Target: DUF1048 domain-containing protein from Paenibacillus

Target sequence: MSINDIIVGKKKWRAHVSRVKALPQDYQIVYKEIQKYLFKVGTVELTDWTGLLSGIIDLFEEGAVLGKGVFEVTGSDVAAFCDDLIKDSNT

Starting minibinder sequence: SSNMSLEEIIEKLIEILKESNSPGSFFMRNVHLELAEEIREEIRAGTFDLKKDKRLLKNLVQMSAPFVSPEQKEKLMELLEIIKKKENQ

In silico complex, binder last:
Amino acid sequence: MSINDIIVGKKKWRAHVSRVKALPQDYQIVYKEIQKYLFKVGTVELTDWTGLLSGIIDLFEEGAVLGKGVFEVTGSDVAAFCDDLIKDSNT
Amino acid sequence: SSNMSLEEIIEKLIEILKESNSPGSFFMRNVHLELAEEIREEIRAGTFDLKKDKRLLKNLVQMSAPFVSPEQKEKLMELLEIIKKKENQ
């Protein structure tokens, strides 16, 4: 594993943290709940959730720009939202 | 070992994750580490309930295995067994 891979990984992580911190507070709270839920129901076969997490942040940023509340993006059943994302990522 | 507190378990997981040398998995290792640190704060604050969040802690430990050395995988498996025993009590 190269030193460039470490540098790219650190930069990618810092960008992720910055994007989440820029979200409105209701989105940040639900994002953390989603991460916990994904770990609760996740499987060991899904070892890299980078794309899934990035996709969720994309949706949240779009909703925030449009002035939507976080549940307008996820629906009232956040667990169902997550289940659908997990199902789509497995296919 | 078998009498570790929840705080000792999470501290050991954090130690293992920080010691890992898995550059290709830096992003995911930090996702795991950030969640582990949050759980540690919930344990310290008395707001973490193992019976409510039993799968979260088990899965966090189990899913950390790709980011650690073979020796550290053995330590993760020991943590898993300790967690399983606490769930049944």

All structures here are modeled, so every effect on binding is a prediction rather than a measurement.

## Design 1

With p.Phe26Arg/p.Arg55Glu, the binder comes out far behind the starting design in the prediction. Phe26, in binder helix 2, lies against target Gly9, Lys10 and Trp13, whereas arginine reaches only Ile6. A flexible, charged chain is probably a poor substitute for a ring here. Position 55, in helix 3, only grazes the target either way. The starting design remains the template for further mutations.

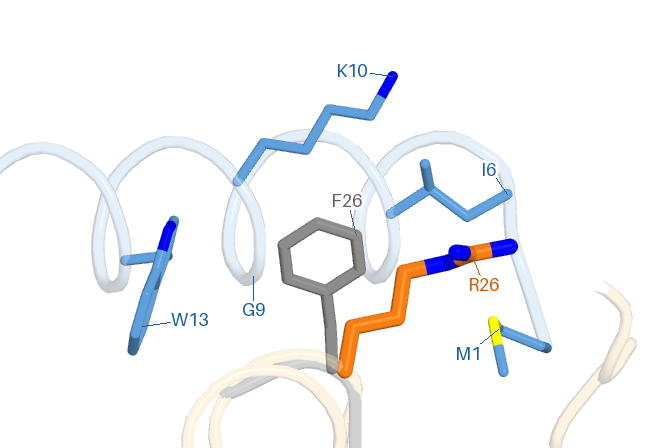
p.Phe26Arg near target Gly9, Lys10 and Trp13, with the old side chain gray, the new one orange and target residues blue. Here and below, any dashes link polar atoms that lie close in one sampled model; the discussion ignores those that don't recur across predictions.

## Design 2

The combination p.Phe26Tyr/p.Val31Trp/p.Glu34Asp comes out ahead in the prediction. Val31, in helix 2, touches target Trp13, Phe39 and Leu53. Tryptophan keeps these, adds target Gln35, Leu38 and Trp49, and hydrogen-bonds to target Tyr31 and, through the backbone, Gln35. Its broad ring likely fills this largely hydrophobic site better. Asp34 also gains a hydrogen bond to target Gln35, while Tyr26 keeps target Gly9 and Lys10 but loses Trp13. All three mutations enter the template.

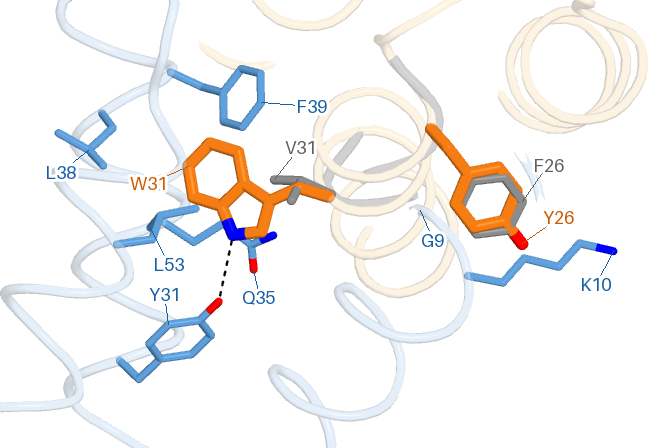
p.Val31Trp and p.Phe26Tyr with target Gly9, Lys10, Tyr31, Gln35, Phe39 and Leu53.

## Design 3

p.Tyr26Phe/p.Asn30Asp/p.Met63Asn falls far behind the template in the prediction. The model cannot place this binder reliably, so only the old contacts offer clues. Met63, in helix 3, covers target Phe39, Gly42 and Trp49, a surface that a short polar asparagine may suit poorly. Asp30 would bring a charge beside target Trp13, while Phe26 simply restores the starting residue.

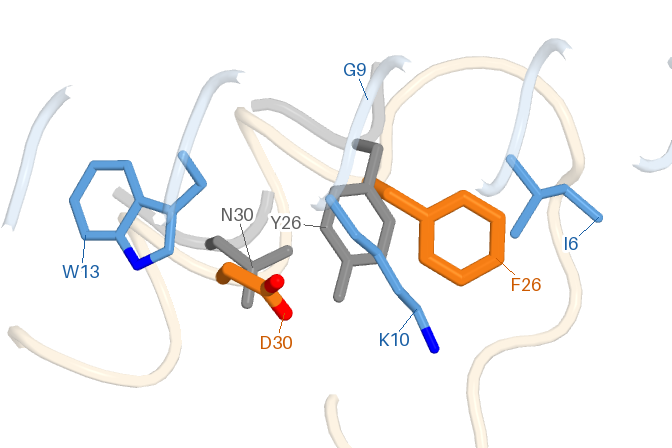
p.Tyr26Phe and p.Asn30Asp beside target Ile6, Gly9, Lys10 and Trp13.

## Design 4

For p.Asp34Leu/p.Asn59Val, the predicted result is far behind, with no dependable binding geometry. In the template, Asp34 hydrogen-bonds to target Gln35, and Asn59 in helix 3 to the backbone of target Phe39 and Lys40. Neither hydrophobic side chain can make those bonds, which may explain the loss.

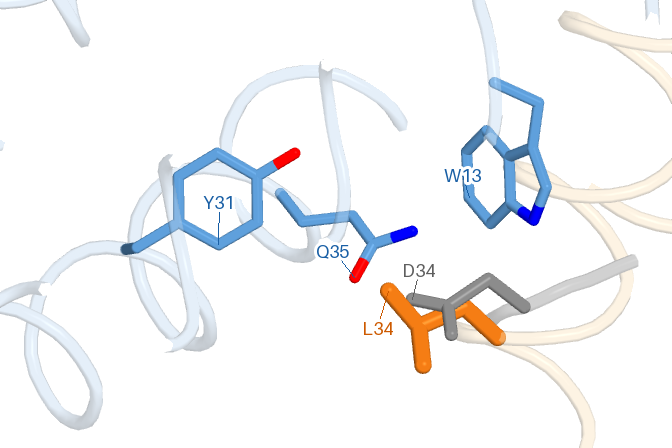
p.Asp34Leu with target Trp13, Tyr31 and Gln35.

## Design 5

Introducing p.Met28Leu/p.Leu35His/p.Asn59Glu leaves the design far behind in the prediction, and its placement is uncertain. In the template's helix 2, Met28 rests on target Trp49, and Leu35 on target Gln35, Lys36 and Phe39. Both replacements change the shape of that packing. Glu59 also lacks asparagine's amide, so it cannot donate hydrogen bonds to the target backbone.

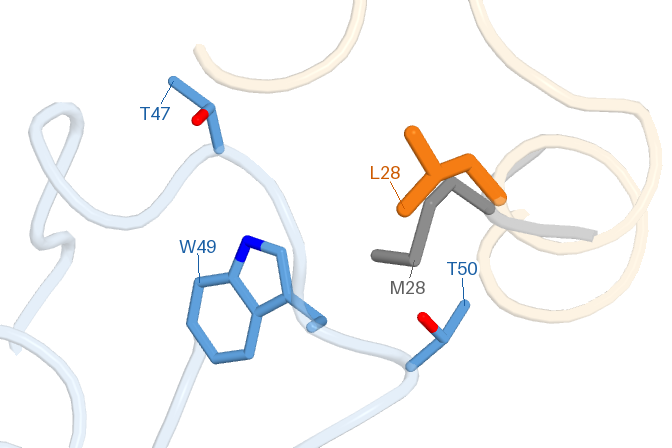
p.Met28Leu, laid onto the template's pose, near target Thr47, Trp49 and Thr50.

## Design 6

p.Asp34Glu/p.Leu35Asn/p.Asp53Gly ends up far behind in the prediction, without a convincing complex. Glu34 restores the starting residue but may forfeit the bond to target Gln35. Asn35 offers less nonpolar surface to target Phe39. Gly53 removes a salt bridge to target Lys40 and could loosen binder helix 3.

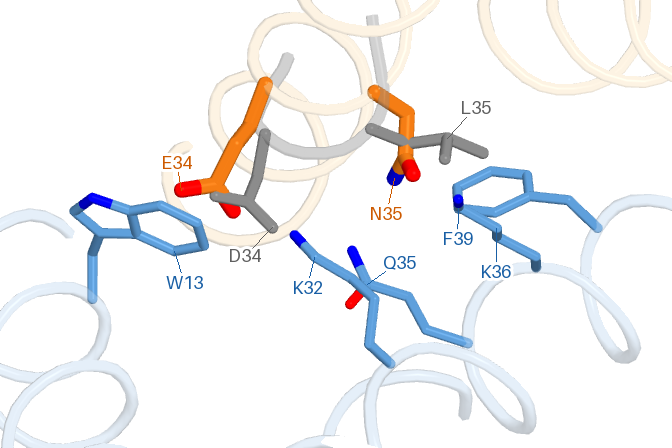
p.Leu35Asn and p.Asp34Glu among target Trp13, Gln35, Lys36 and Phe39.

## Design 7

The prediction puts p.Phe27Leu/p.Leu35Tyr/p.Glu38Phe behind the template. Phe27, in helix 2, spans target Lys12, Trp13, His16, Thr50 and Leu53, and the smaller leucine loses Lys12 and Leu53. Tyr35 and Phe38 both settle against target Lys32, while the salt bridge to target Lys36 passes from binder Glu42 to Asp53. The added packing may not make up for an underfilled site at position 27.

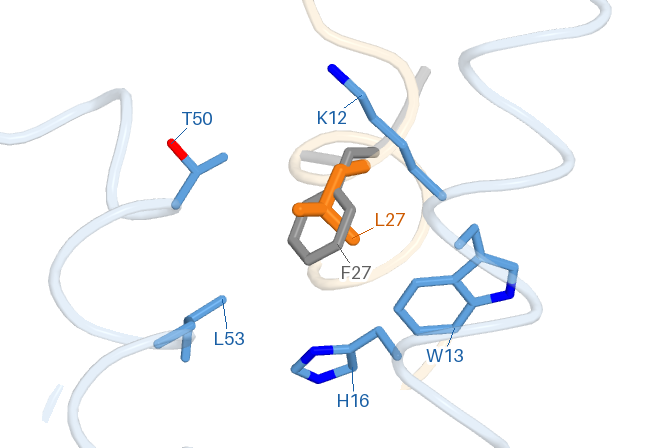
p.Phe27Leu with target Lys12, Trp13, His16, Thr50 and Leu53.

## Design 8

With p.Asn21Tyr/p.Tyr26Met/p.His32Tyr, the design trails far behind in the prediction. Met26 trades target Lys10 for Ile6, again suggesting that a ring fits better. Loop residue 21 goes from no stable contact to brushing target Met1 and Ile6, and Tyr32 meets target Phe39 as histidine does. These modest shifts do not fully explain the drop.

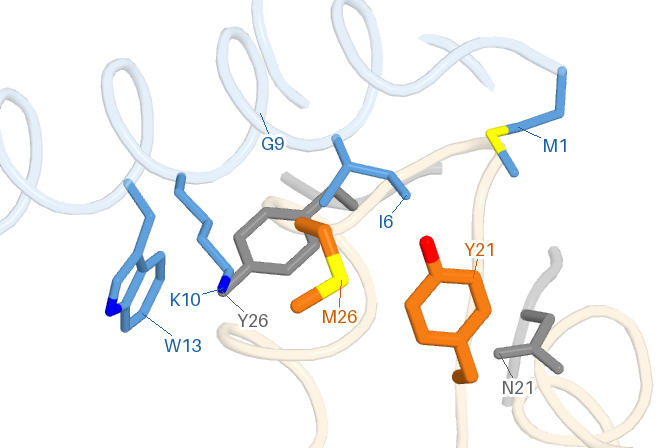
p.Tyr26Met and p.Asn21Tyr near target Met1, Ile6, Gly9 and Lys10.

## Design 9

p.Met28Ile/p.Asn30Asp/p.Trp31Gln lands far behind in the prediction, and no reliable arrangement emerges. Glutamine probably cannot replace the broad packing of Trp31 between target Trp13, Phe39 and Trp49. Ile28 adds a β-branched side chain beside target Trp49 and Asp30 a charge beside target Trp13, so either may contribute.

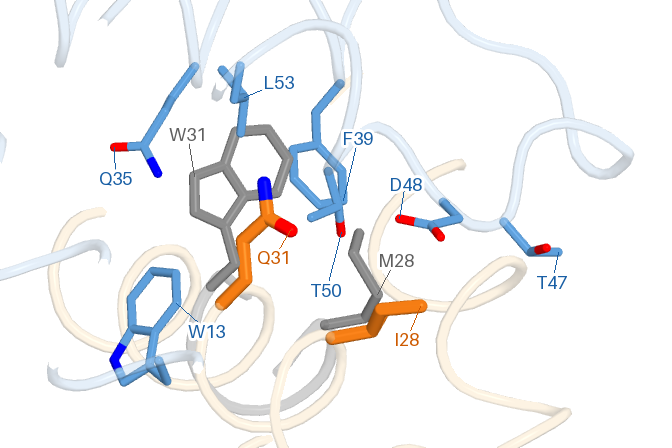
p.Trp31Gln and p.Met28Ile with target Trp13, Gln35, Phe39, Thr47 and Leu53.

## Design 10

Combining p.Tyr26Phe/p.Phe27Thr/p.Leu56Phe sets the design far behind in the prediction, with its position on the target unresolved. Threonine is likely too small to cover the area around target Trp13 and His16 that Phe27 occupies. In helix 3, Phe56 puts a rigid ring where leucine fits against target Lys36 and Lys40.

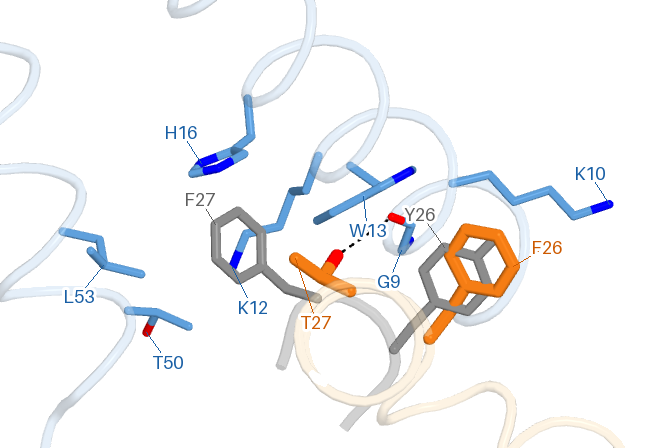
p.Phe27Thr and p.Tyr26Phe beside target Gly9, Lys10, Trp13, His16 and Thr50.

## Design 11

The prediction for p.Asn30Phe/p.Asp53Glu/p.Leu60Met is far behind the template. Phe30 keeps target Trp13 and adds Lys10, but binder Tyr26 loses Lys10 and picks up target Met1. The hydrogen bonds from binder Trp31 and Asp34 to target Gln35 also disappear, so the bulky ring may be displacing helix 2. Glu53 retains the salt bridge to target Lys40, and Met60 the contact with target Phe39.

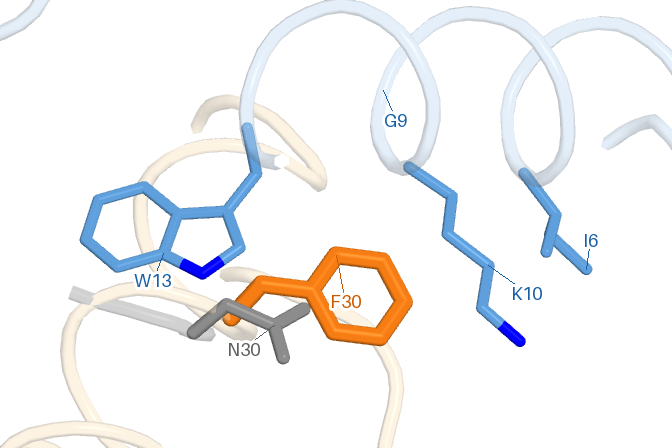
p.Asn30Phe with target Ile6, Gly9, Lys10 and Trp13.

## Design 12

p.Leu17Phe/p.Trp31Gln comes out far behind in the prediction. Gln31 retains only target Trp13 from tryptophan's many partners. Its neighbors suffer too: binder Phe27 loses target Leu53, and binder Asp34 and Leu35 lose target Gln35. Position 17, in helix 1, has no lasting target contact either way. Losing Trp31 is therefore the likelier cause, though Phe17 could disturb the binder's fold.

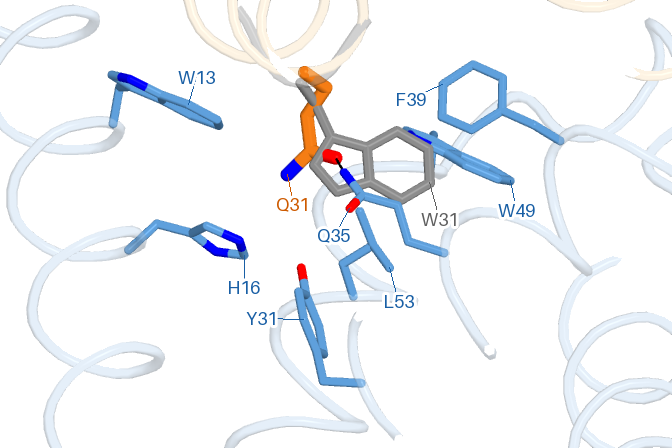
p.Trp31Gln among target Trp13, Tyr31, Gln35, Phe39, Trp49 and Leu53.

## Design 13

Under p.Phe27Met/p.Leu60Phe, predicted binding falls far behind. Met27 holds target Trp13 and His16 but gives up Lys12, Thr50 and Leu53, suggesting that hydrophobicity without the ring's breadth is insufficient. Phe60, in helix 3, touches target Phe39 just as leucine does, with no new partner for its extra bulk.

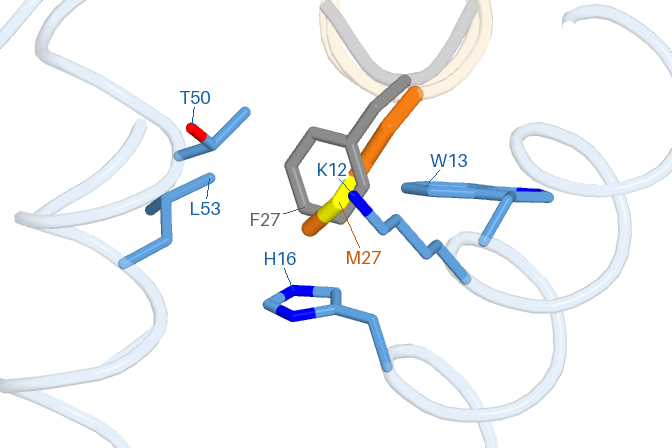
p.Phe27Met near target Lys12, Trp13, His16, Thr50 and Leu53.

## Design 14

p.Tyr26Phe/p.Leu35Lys/p.Glu38Asp comes out about level in the prediction. Phe26 keeps target Gly9 and Lys10 and regains Trp13, so either ring seems acceptable. Lys35 preserves leucine's contacts, probably through its long carbon chain. Asp38 forms a salt bridge with target Lys32, and binder Asp53 replaces Glu42 as the partner of target Lys36. The template is unchanged.

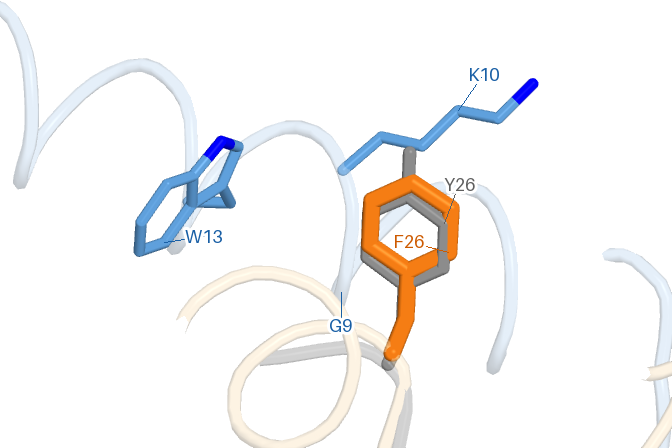
p.Tyr26Phe with target Gly9, Lys10 and Trp13.

## Design 15

With p.Asn30Gln/p.Glu38Arg, the design moves ahead in the prediction. Glu38, in helix 2, only skims target Lys32 and Lys36. Arginine lies along target Lys32 and hydrogen-bonds to its backbone and to Gln35. Its reach and hydrogen-bond donors appear to outweigh having a positive charge near lysines. Gln30 rests on target Trp13 as asparagine does, so Arg38 is the more visible change, though it is not tested alone. Both join the template.

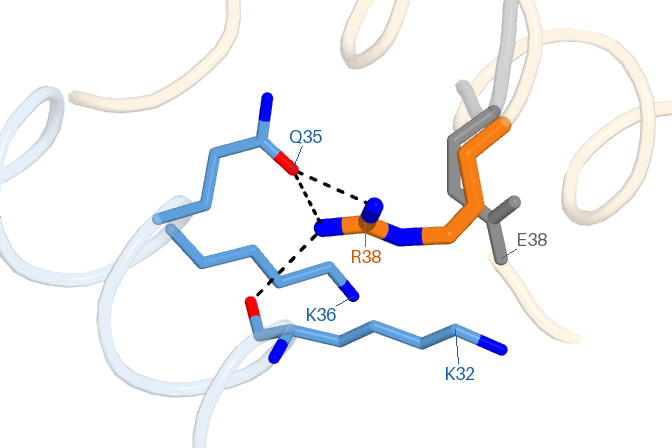
p.Glu38Arg beside target Lys32, Gln35 and Lys36.

## Design 16

The prediction places p.Pro23Ala/p.Met28Asn/p.Leu56Met ahead of the template. Met28 simply leans on target Asp48 and Trp49. Asparagine keeps those contacts and hydrogen-bonds to Asp48 and to the backbone of target Thr47 and Trp49, so a short amide seems well matched to this loop and helix edge. Binder His32 gains a hydrogen bond to target Trp49, and binder Gln62 and Met63 reach target Val44 and Thr43, respectively, although binder Asp53 loses its salt bridge to target Lys40. Met56 keeps leucine's partners, and loop position 23 still has no persistent contact. All three mutations are carried forward.

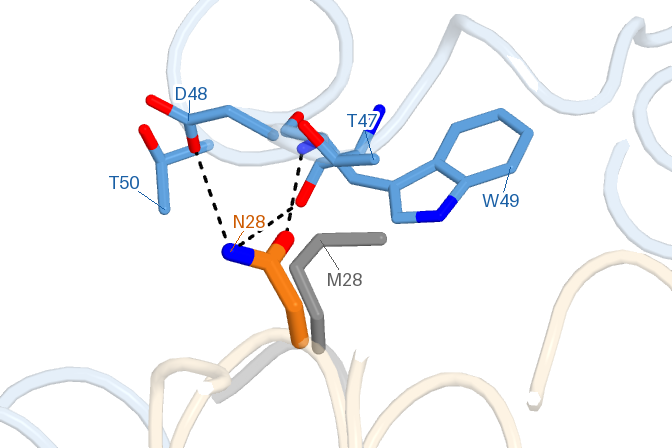
p.Met28Asn with target Thr47, Asp48, Trp49 and Thr50.

## Design 17

p.Asn28Met/p.Leu60Arg/p.Pro66Glu drops far behind in the prediction. Met28 keeps the packing but none of asparagine's hydrogen bonds. Arg60 brings a charge against target Phe39, and Glu66 in helix 3 loses proline's contact with target Thr47. The bonds from binder His32 to target Trp49 and from binder Asn59 to the backbone of target Phe39 also go, so the damage is probably shared.

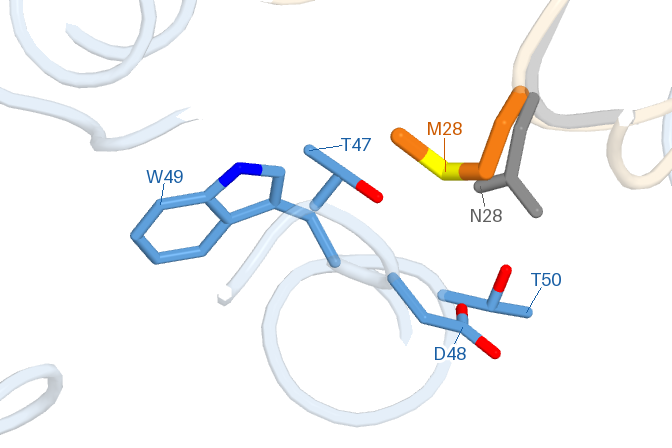
p.Asn28Met near target Thr47, Asp48, Trp49 and Thr50.

## Design 18

For p.Ser25Gly/p.Phe27Val, the design comes out far behind in the prediction. Val27 touches only target Gly9 and Lys12, abandoning Trp13, His16, Thr50 and Leu53. Binder Asn28 loses its hold on target Thr47 and Asp48, suggesting that Phe27 helps position its neighbor. Gly25 gives up only a faint contact with target Met1 but may make the binder's loop more flexible.

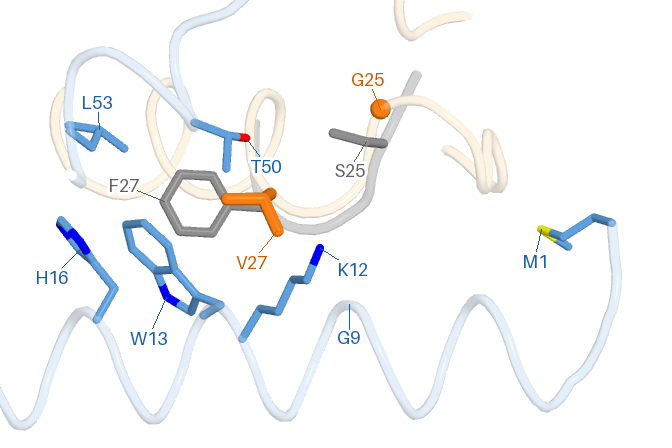
p.Phe27Val and p.Ser25Gly with target Met1, Gly9, Lys12, Trp13 and His16.

## Final design

Design 16 is the best overall, far ahead of the start in the prediction and with a confidently modeled interface. It carries p.Pro23Ala/p.Phe26Tyr/p.Met28Asn/p.Asn30Gln/p.Val31Trp/p.Glu34Asp/p.Glu38Arg/p.Leu56Met.

Final sequence: SSNMSLEEIIEKLIEILKESNSAGSYFNRQWHLDLAERIREEIRAGTFDLKKDKRMLKNLVQMSAPFVSPEQKEKLMELLEIIKKKENQ

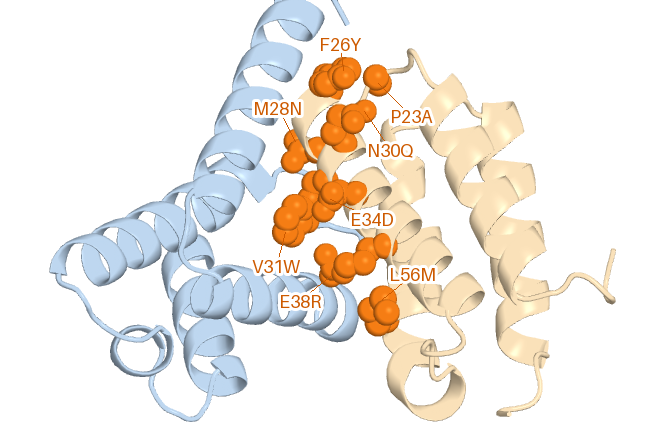
The whole final complex, with the target pale blue, the binder pale orange and side chains that differ from the start as orange spheres.

## What the target wants

The predictions favor an aromatic center on binder helix 2: Trp31 among target Trp13, Phe39, Trp49 and Leu53, Phe27 against target Trp13 and His16, and tyrosine or phenylalanine at 26 over target Gly9 and Lys10. Binder Leu35, Leu60 and Met63 add nonpolar cover on target Phe39, though lysine appears tolerable at 35.

Around this center, they favor side chains that hydrogen-bond, often to the target backbone. Binder Asn28 serves target Thr47 to Trp49, binder Asp34 and Arg38 serve target Gln35 and Lys32 between them, and binder Asn59 serves target Phe39 and Lys40. Salt bridges to the target's lysines shift between designs and seem less decisive.

The predictions argue against smaller side chains at binder position 27, glutamine at 31, nonaromatic residues at 26, aspartate or phenylalanine at 30, and replacing Asn59 or Leu60. Because every design changes several residues at once, these preferences are inferences, best supported where the pattern recurs, as at positions 27 and 31.